Designing a nanobody against a Streptomyces scabiei aldo/keto reductase

Target aldo/keto reductase, possibly a single domain: MRHRTIGSRKITNTSVELTELGFGASVIGNLYRVTPVEDASAAIETAWDAGIRYFDTAPHYGLGLSELRLGAALRERPRAEYVVSSKVGRLLVPNEAPRGMDSEGFVVRDDLRRQWDFSRDGVLRSIEETLDRTGLDRLDIVYLHDPDDHWQQAADAAMPTLADLRDQGVIGA

Starting nanobody: QVQLVESGGGLVQPGRSLRLSCAASGYTVSDYIMAWYRQAPGKQRELVASIGLRGRINYADSVKGRFTISRDNGKNTVYLQMNSLKPEDTAVYYCNVYYSDYWGQGTQVTVSS

Predicted structure:
């Protein structure tokens, strides 16, 4: 019974509910304070032992640090047993005018900066970079990150691109 | 013990090329996002180029098309090929992994006519 439910499209909706319970992903990107790498790993292990199988991250969280840490912890676990989501729309690009630390609440160096890009090429690049940071072969769910001010590009380019990637099996939703 | 050693810097004329090397010990360069940084006098250290776990490459806009980052896993070494050098490229160049707080000595690159 549960295995049939896991294979349905409603698993994606159920998986979204687990985001709020199981994810320390913004915190493991050093949201508001430094989280030592050991504590980030322990938090993910604790969530796993408690039965959490949905993990949400974003490039925005710690300028890629959250994705790096989450991927390192999850790569060793059976891929079929968990669901990973991330987000597109904010690329991480080299920062040529660093001020020292991120300005959006994550305690990380601002070696990178965020760049809005909901174009097809931007979405493809963002997903490839997320897979590179996490070390995973696929993402189960991809969200648009705060598309309100970029709705036209999000609707015209980002959504069709995500649909194509889902059809190719690169992402699940 | 982890160590990254930069080399290959020097004094060159504008338009010339240099190749920087980063020899790693204690790191396996393919297990990390490896990056080159630079710091000009009076400026903050900035990211120049990176190469990721699956080979994804990013460049700062100011060097795109002129610089090439690469990795030789057999030699456990990361390179920065710097072509068409400009006076603005003058800096100490550092190799590092993403978000490491450890910094080596770096290698000085000076582009001067």
């Amino acid at each position: 019974m549960r295995h049939r439910t896991i294979g349905s499209r409603k698993i994606t909706n159920t998986s979204v509910e687990l985001t709020e319970l199981g994810f320390g992903a913004s915190v493991i990107g050093n949201l508001y304070r430094v989280t030592p790498v050991e504590d980030a790993s322990a938090a993910i292990e604790t969530a796993w032992d408690a039965g959490i199988r949905y993990f949400d991250t974003a490039p925005h969280y710690g300028l890629g640090l959250s994705e790096l840490r989450l991927g390192a912890a999850l790569r060793e676990r059976p891929r079929a047993e968990y669901v990973v989501s991330s987000k597109v729309g904010r690329l991480l690009v080299p920062n040529e005018a660093p001020r020292g630390m991120d300005s959006e609440g994550f305690v990380v160096r601002d070696d990178l900066r965020r760049q809005w890009d909901f174009s097809r090429d931007g979405v493809l690049r963002s997903i490839e970079e997320t897979l590179d940071r996490t070390g995973l072969d696929r993402l189960d769910i991809v969200y648009l990150h705060d598309p309100d001010d970029h709705w036209q590009q999000a609707a015209d380019a980002a959504m069709p691109t995500l649909a194509d990637l889902r059809d190719q099996g690169v992402i699940g939703a | 013990q982890v160590q990254l050693v930069e080399s290959g810097g020097g004094l060159v004329q504008p338009g010339r090329s240099l190749r920087l090397s980063c020899a790693a010990s204690g790191y396996t360069v393919s297990d990390y996002i490896m990056a080159w940084y630079r710091q000009a006098p009076g400026k903050q250290r900035e990211l120049v180029a990176s190469i990721g776990l699956r080979g994804r490459i990013n460049y700062a806009d100011s060097v795109k098309g002129r610089f090439t980052i690469s990795r030789d896993n057999g030699k456990n070494t990361v390179y920065l090929q710097m072509n068409s050098l400009k006076p603005e490229d003058t800096a100490v160049y550092y190799c590092n992994v993403y978000y490491s707080d450890y910094w080596g000595q770096g290698t000085q690159v000076t582009v001067s006519s």

The site combines helical residues, including the target's Leu68 and the stretch from Arg125 to Arg133, with loops and strands around its Pro94, Arg109 and Asp111. The binder's CDR2 loop faces the Arg125 stretch, CDR1 and CDR3 meet target Leu68, and the framework lies against target Pro94 and Asp111. Numbering is sequential along each chain and follows no antibody scheme. All structures here are computed, so read every effect on binding as a prediction rather than a measurement.

Problem: With the starting nanobody as the working design, what do Arg54Phe and Ser100Tyr do together?

Solution: The variant is predicted to bind far worse. Binder Arg54 originally rests against target Leu131 and Asp132, while the Ser100 backbone hydrogen-bonds to target Arg109. Phenylalanine removes a positive charge beside an acidic residue, but the variant has no reliable modeled placement, and neither mutation can be blamed alone.

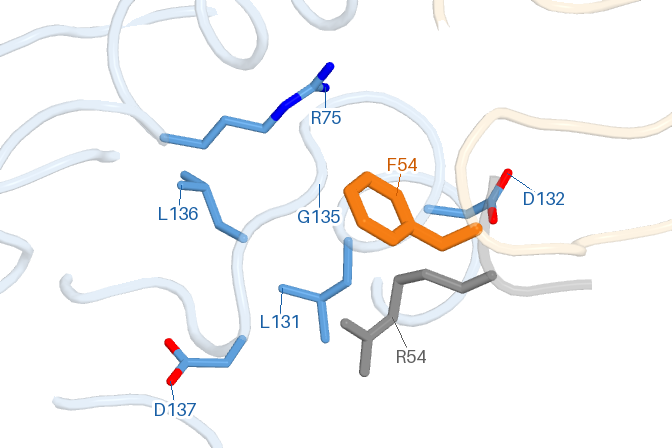
Arg54Phe near target Leu131, Asp132 and Asp137, with the old side chain gray, the new one orange and target residues blue. Only one of the repeated predictions is pictured each time, with dashes for its possible hydrogen bonds; the discussion ignores those that don't recur across predictions.

Problem: How does the binder fare with Gly52His and Gly55His?

Solution: It underperforms badly in silico. Both glycines lie by target Asp132, with Gly55 hydrogen-bonding to it through the backbone. Glycine permits tight turns and close approach, which histidine rings may obstruct, although the new contacts are too uncertain to confirm this.

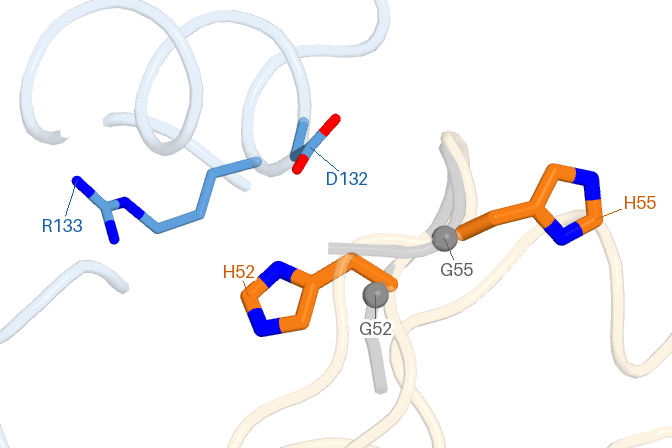
Gly52His and Gly55His beside target Asp132 and Arg133.

Problem: What follows from Ser100Trp alone?

Solution: Binding is predicted to be weaker. Serine holds target Arg109 through its backbone, as tryptophan could in principle. With no dependable placement for the variant, the contacts leave the loss unexplained.

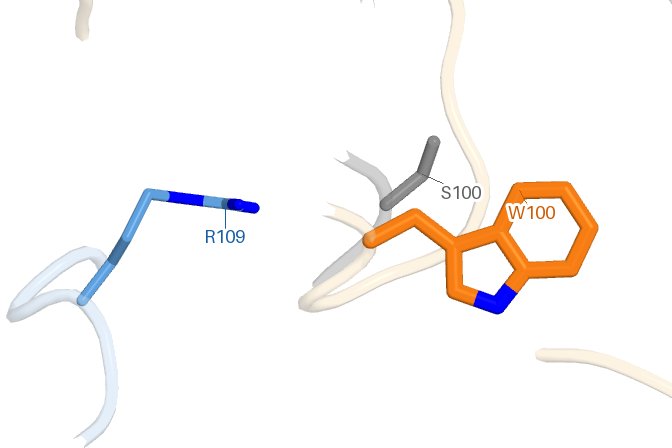
Ser100Trp beside target Arg109.

Problem: What happens when Arg54Glu accompanies Ser100Ile?

Solution: The pair is predicted to bind much more weakly. Glutamate reverses the charge beside target Asp132, so repulsion is plausible, while isoleucine adds a branched side chain near target Arg109. The complex is too uncertain to show what either does.

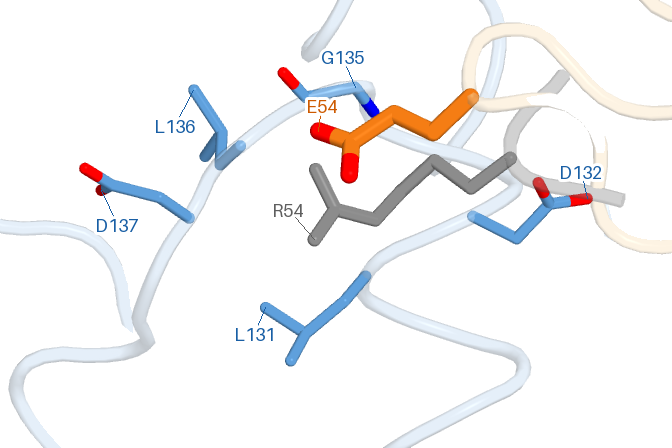
Arg54Glu near target Leu131, Asp132 and Asp137.

Problem: How do Gly52Asn and Gly55His compare with the working design?

Solution: They underperform by a wide margin in silico. Asparagine is smaller than histidine, but both glycines beside target Asp132 still acquire side chains. Crowding remains an inference, since no trustworthy arrangement emerges.

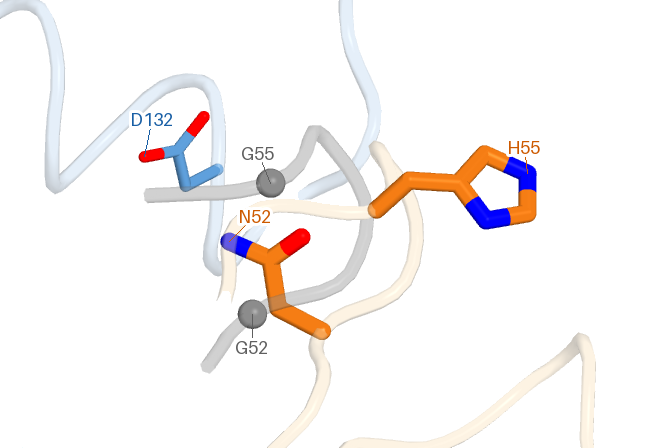
Gly52Asn and Gly55His beside target Asp132.

Problem: What is the effect of Ile33Val in CDR1?

Solution: This variant is predicted to bind more tightly and becomes the working design. Valine is one carbon smaller and keeps the hydrophobic contact with target Leu68. In CDR2, Gly52 and Leu53 gain backbone hydrogen bonds to target Asp132, and Leu53 meets target Gly135, although Arg56 leaves target Glu128. The smaller side chain may let the neighboring loop settle closer.

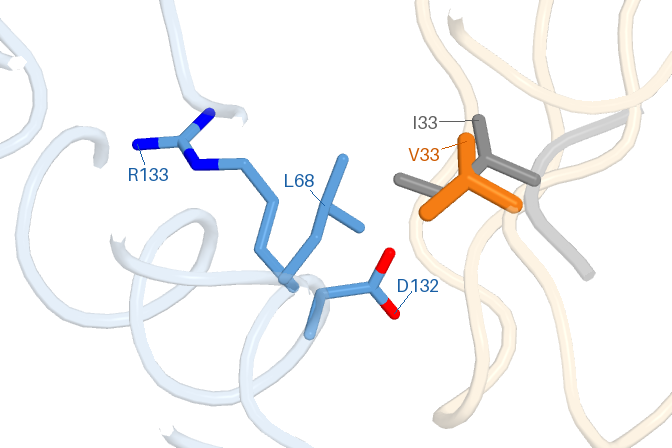
Ile33Val with target Leu68, Asp132 and Arg133.

Problem: What results from adding Gly55Glu and Asp101Asn?

Solution: Predicted binding is far worse. Glutamate brings a negative charge toward target Asp132, and asparagine cannot keep the salt bridge from binder Asp101 to target Arg109. Either could matter, but the variant cannot be placed reliably.

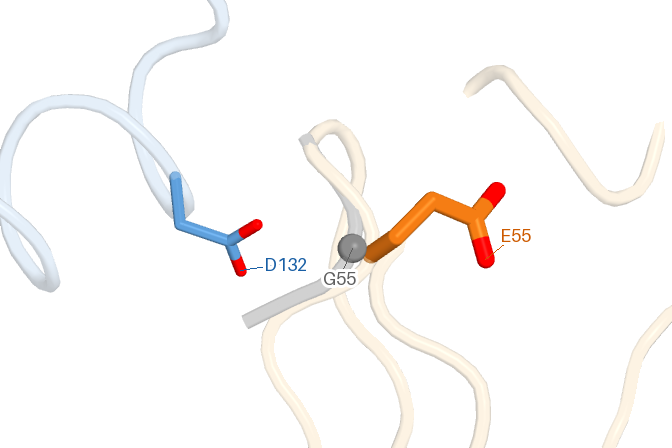
Gly55Glu beside target Asp132.

Problem: How does Tyr98Met in CDR3 perform?

Solution: It underperforms severely in silico. The tyrosine lies against target Leu68 and Leu112. Methionine is hydrophobic but more flexible, and may fit this spot poorly; its own contacts remain uncertain.

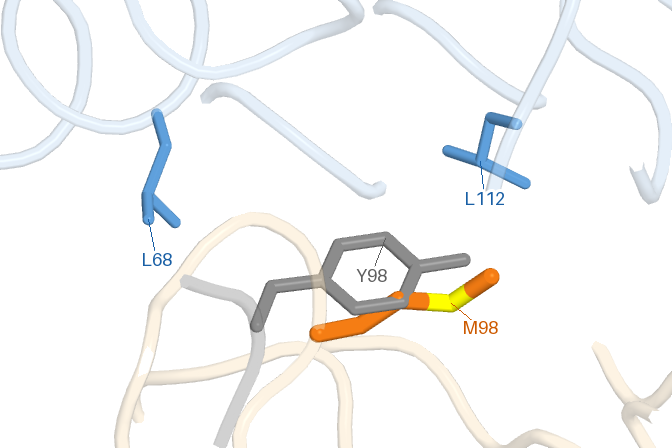
Tyr98Met with target Leu68 and Leu112.

Problem: What do Gly55Glu and Arg56Lys do together?

Solution: The variant is predicted to bind much more weakly and has no convincing bound arrangement. Binder Arg56 forms a salt bridge with target Glu129 in the working design, and lysine preserves the charge needed for it. Glutamate beside target Asp132 is therefore the likelier cause, though it is not isolated.

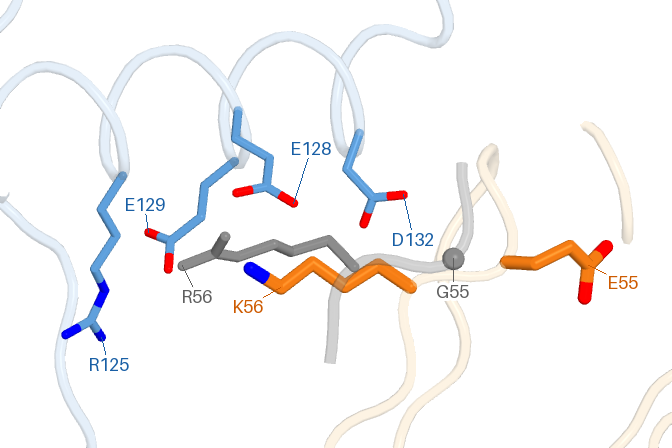
Arg56Lys and Gly55Glu with target Arg125, Glu128, Glu129 and Asp132.

Problem: What does Tyr98Ala do?

Solution: It is predicted to bind far worse. Alanine removes the ring that touches target Leu68 and Leu112, perhaps leaving a gap or changing the shape of CDR3. The modeled complex is too uncertain to decide.

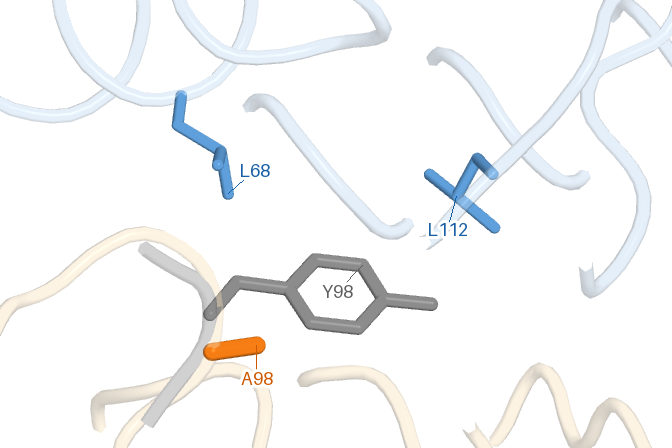
Tyr98Ala, with the variant laid onto the earlier design's pose, near target Leu68 and Leu112.

Problem: How does the binder fare with Arg56Leu and Tyr98Leu?

Solution: It outperforms the working design in silico, and both mutations are carried forward. Leu56 gives up a salt bridge but removes a positive charge near target Arg125, and lies along that residue and target Glu128, Glu129 and Asp132. The binder's Ile57 backbone gains a hydrogen bond to target Arg125, as does its Tyr37 side chain to target Arg109. Leu98 only grazes the target, which suggests that position 56 drives the gain, although neither mutation is tested alone.

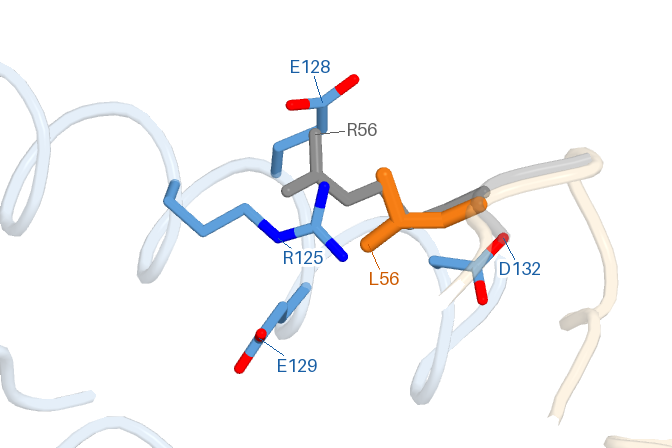
Arg56Leu with target Arg125, Glu128, Glu129 and Asp132.

Problem: What follows from Ile57Asp and Tyr59Leu?

Solution: The variant is predicted to bind better and becomes the working design. Local contacts hardly explain why: position 57 keeps its backbone hydrogen bond to target Arg125, and position 59 still just brushes target Pro94. Aspartate may complement the arginine's charge. Elsewhere, binder Val33, Leu47 and Leu53 gain contact with target Leu68, Leu112 and Arg75, respectively, while binder Tyr99 leaves target Leu65.

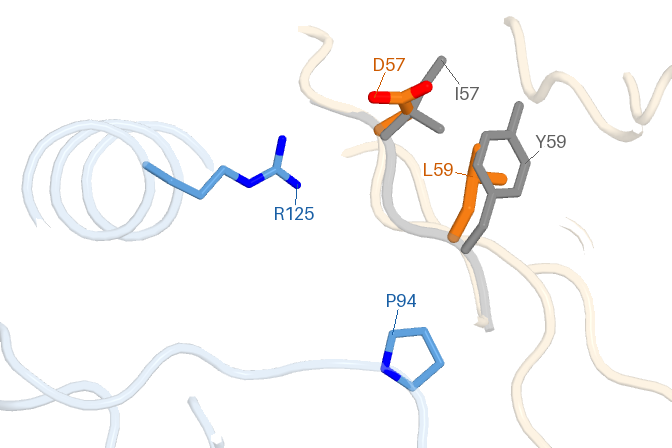
Ile57Asp and Tyr59Leu with target Pro94 and Arg125.

Problem: What happens with Val33Ile and Leu56Phe?

Solution: Predicted binding weakens. Ile33 keeps target Leu68 and reaches target Arg133, while Phe56 loses target Arg125 and Glu129. Binder Leu53 also parts from target Arg75, and Tyr99 from target Leu68. The result agrees with the earlier preference for valine, so phenylalanine's share is unclear.

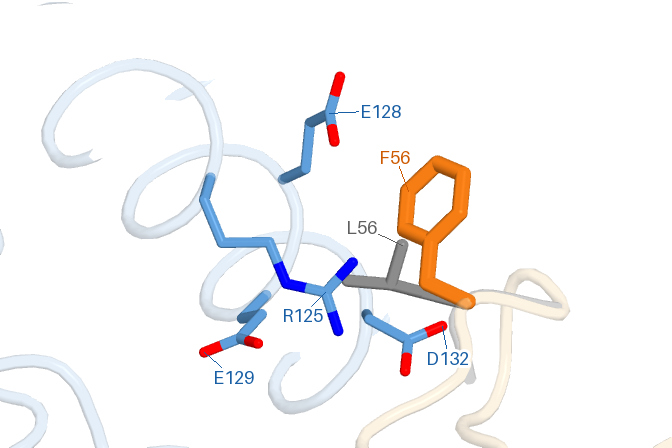
Leu56Phe with target Arg125, Glu128, Glu129 and Asp132.

Problem: What does Ser100Tyr do on its own?

Solution: Predicted binding is essentially unchanged, and serine stays. The backbone hydrogen bond to target Arg109 survives, and the ring adds no contact. This points toward Arg54Phe as the trouble in the first variant, although the surrounding sequence now differs.

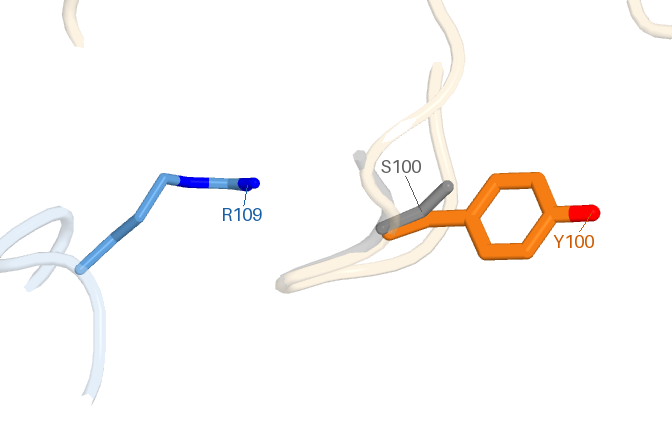
Ser100Tyr beside target Arg109.

Problem: How do Arg54Lys and Gly55Tyr perform together?

Solution: They underperform greatly in silico. Lys54 trades a hydrogen bond to the target's Leu136 backbone for a salt bridge with its Asp137, and both positions keep their backbone bonds to target Asp132. Farther away, binder Tyr99 loses its hold on target Arg109 and Asp111. A ring in place of glycine may shift the whole binder, though lysine could contribute.

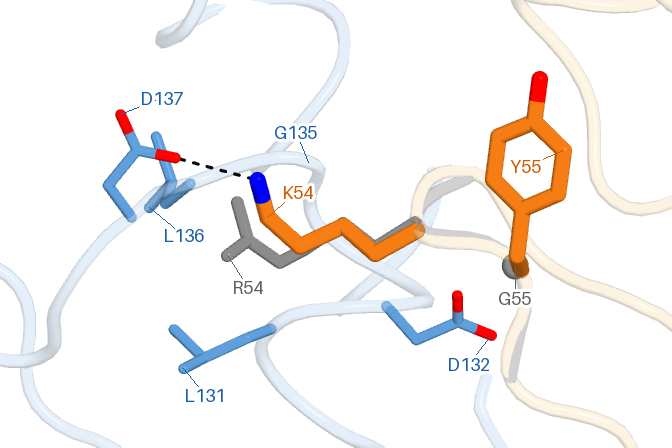
Arg54Lys and Gly55Tyr near target Asp132, Leu136 and Asp137.

Problem: What is the effect of Leu56Tyr with Tyr99Ser?

Solution: The variant is predicted to bind far more weakly. Binder Tyr99 spans target Leu63, Leu68, Arg109 and Asp111, whereas serine scarcely reaches that arginine. Tyr56, like phenylalanine, loses target Arg125 and Glu129. New contacts from binder Asp31 to target Arg75 and from Val33 to target Arg133 apparently fail to compensate.

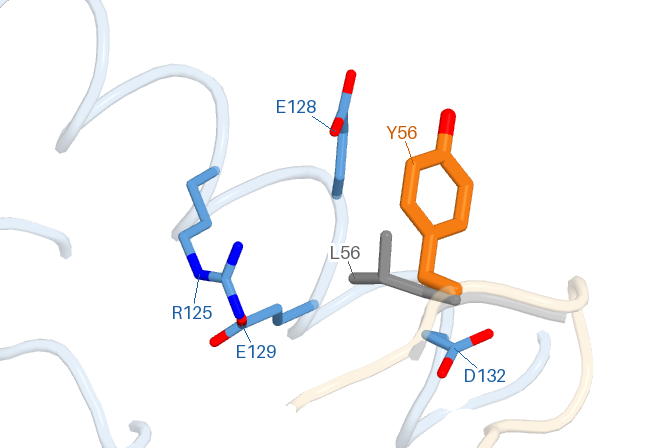
Leu56Tyr with target Arg125, Glu128, Glu129 and Asp132.

Problem: What results from Val33Tyr and Arg54Val?

Solution: Binding is predicted to be much worse. Tyr33 adds contacts with target Asp132 and Arg133, but Val54 loses target Leu131 and Leu136. Binder Gly52 and Leu53 also lose the backbone bonds gained with Ile33Val, suggesting that bulk at position 33 displaces CDR2, though both mutations may matter.

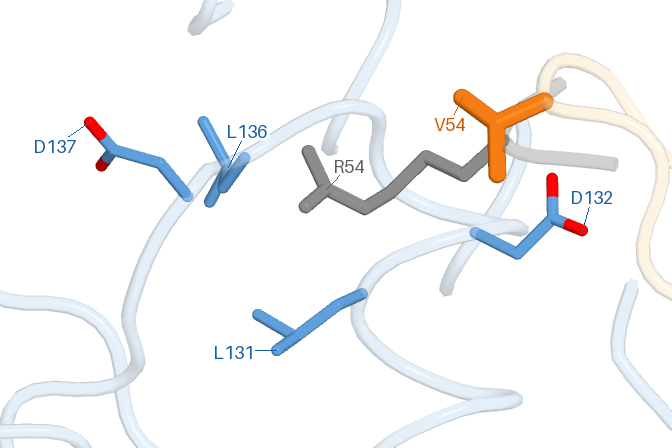
Arg54Val near target Leu131, Asp132 and Leu136.

Problem: How does Leu53Glu fare?

Solution: It underperforms in silico. Glutamate forms a salt bridge with target Arg75, and binder Arg54 gains another with target Asp137. However, position 53 loses target Gly135 and its bond to the target's Asp132 backbone, while binder Gly52 and Tyr99 also lose backbone bonds. The new charge pairs seem not to repay the looser fit.

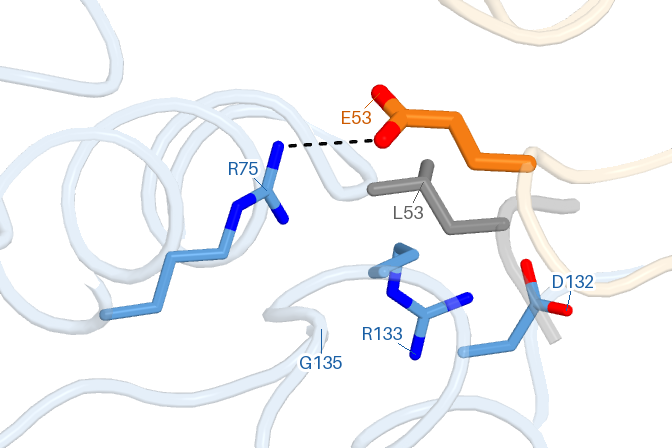
Leu53Glu near target Arg75, Asp132 and Gly135.

The best design carries Ile33Val, Arg56Leu, Ile57Asp, Tyr59Leu and Tyr98Leu. It is predicted to bind far better than the start, and its interface is modeled with confidence.

Final sequence: QVQLVESGGGLVQPGRSLRLSCAASGYTVSDYVMAWYRQAPGKQRELVASIGLRGLDNLADSVKGRFTISRDNGKNTVYLQMNSLKPEDTAVYYCNVLYSDYWGQGTQVTVSS

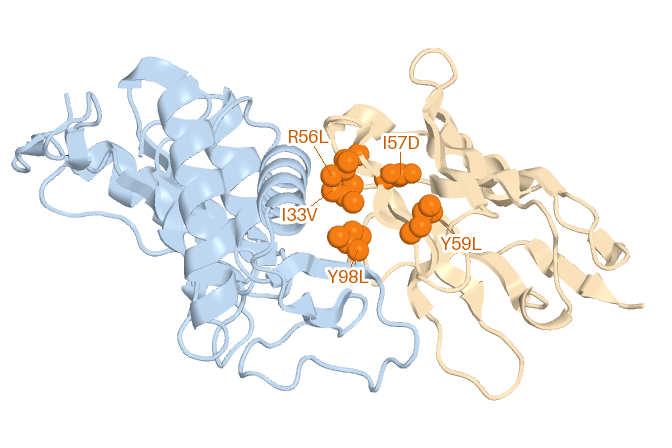
The final complex, with the target pale blue, the binder pale orange and side chains that differ from the start as orange spheres.

The predictions favor a binder whose backbone from positions 52 to 56 closes around target Asp132, with glycines at 52 and 55, leucines at 53 and 56, and arginine at 54. A small hydrophobic valine at 33 appears to support that fit. Asp57 and Leu59 are favored as a pair, as are Leu56 and Leu98. In CDR3, the aromatic Tyr99 provides broad contact and the acidic Asp101 pairs with target Arg109, while position 100 accepts serine or tyrosine. Framework Tyr37 and Leu47 meet target Asp111, though no variant tests them.

The predictions disfavor glutamate at binder position 53, methionine or alanine at 98, and tryptophan at 100. With less certainty, because the evidence comes largely from paired mutations, they also argue against bulk at 33, replacing either glycine, aromatic rings at 56, and giving up Arg54, Tyr99 or Asp101.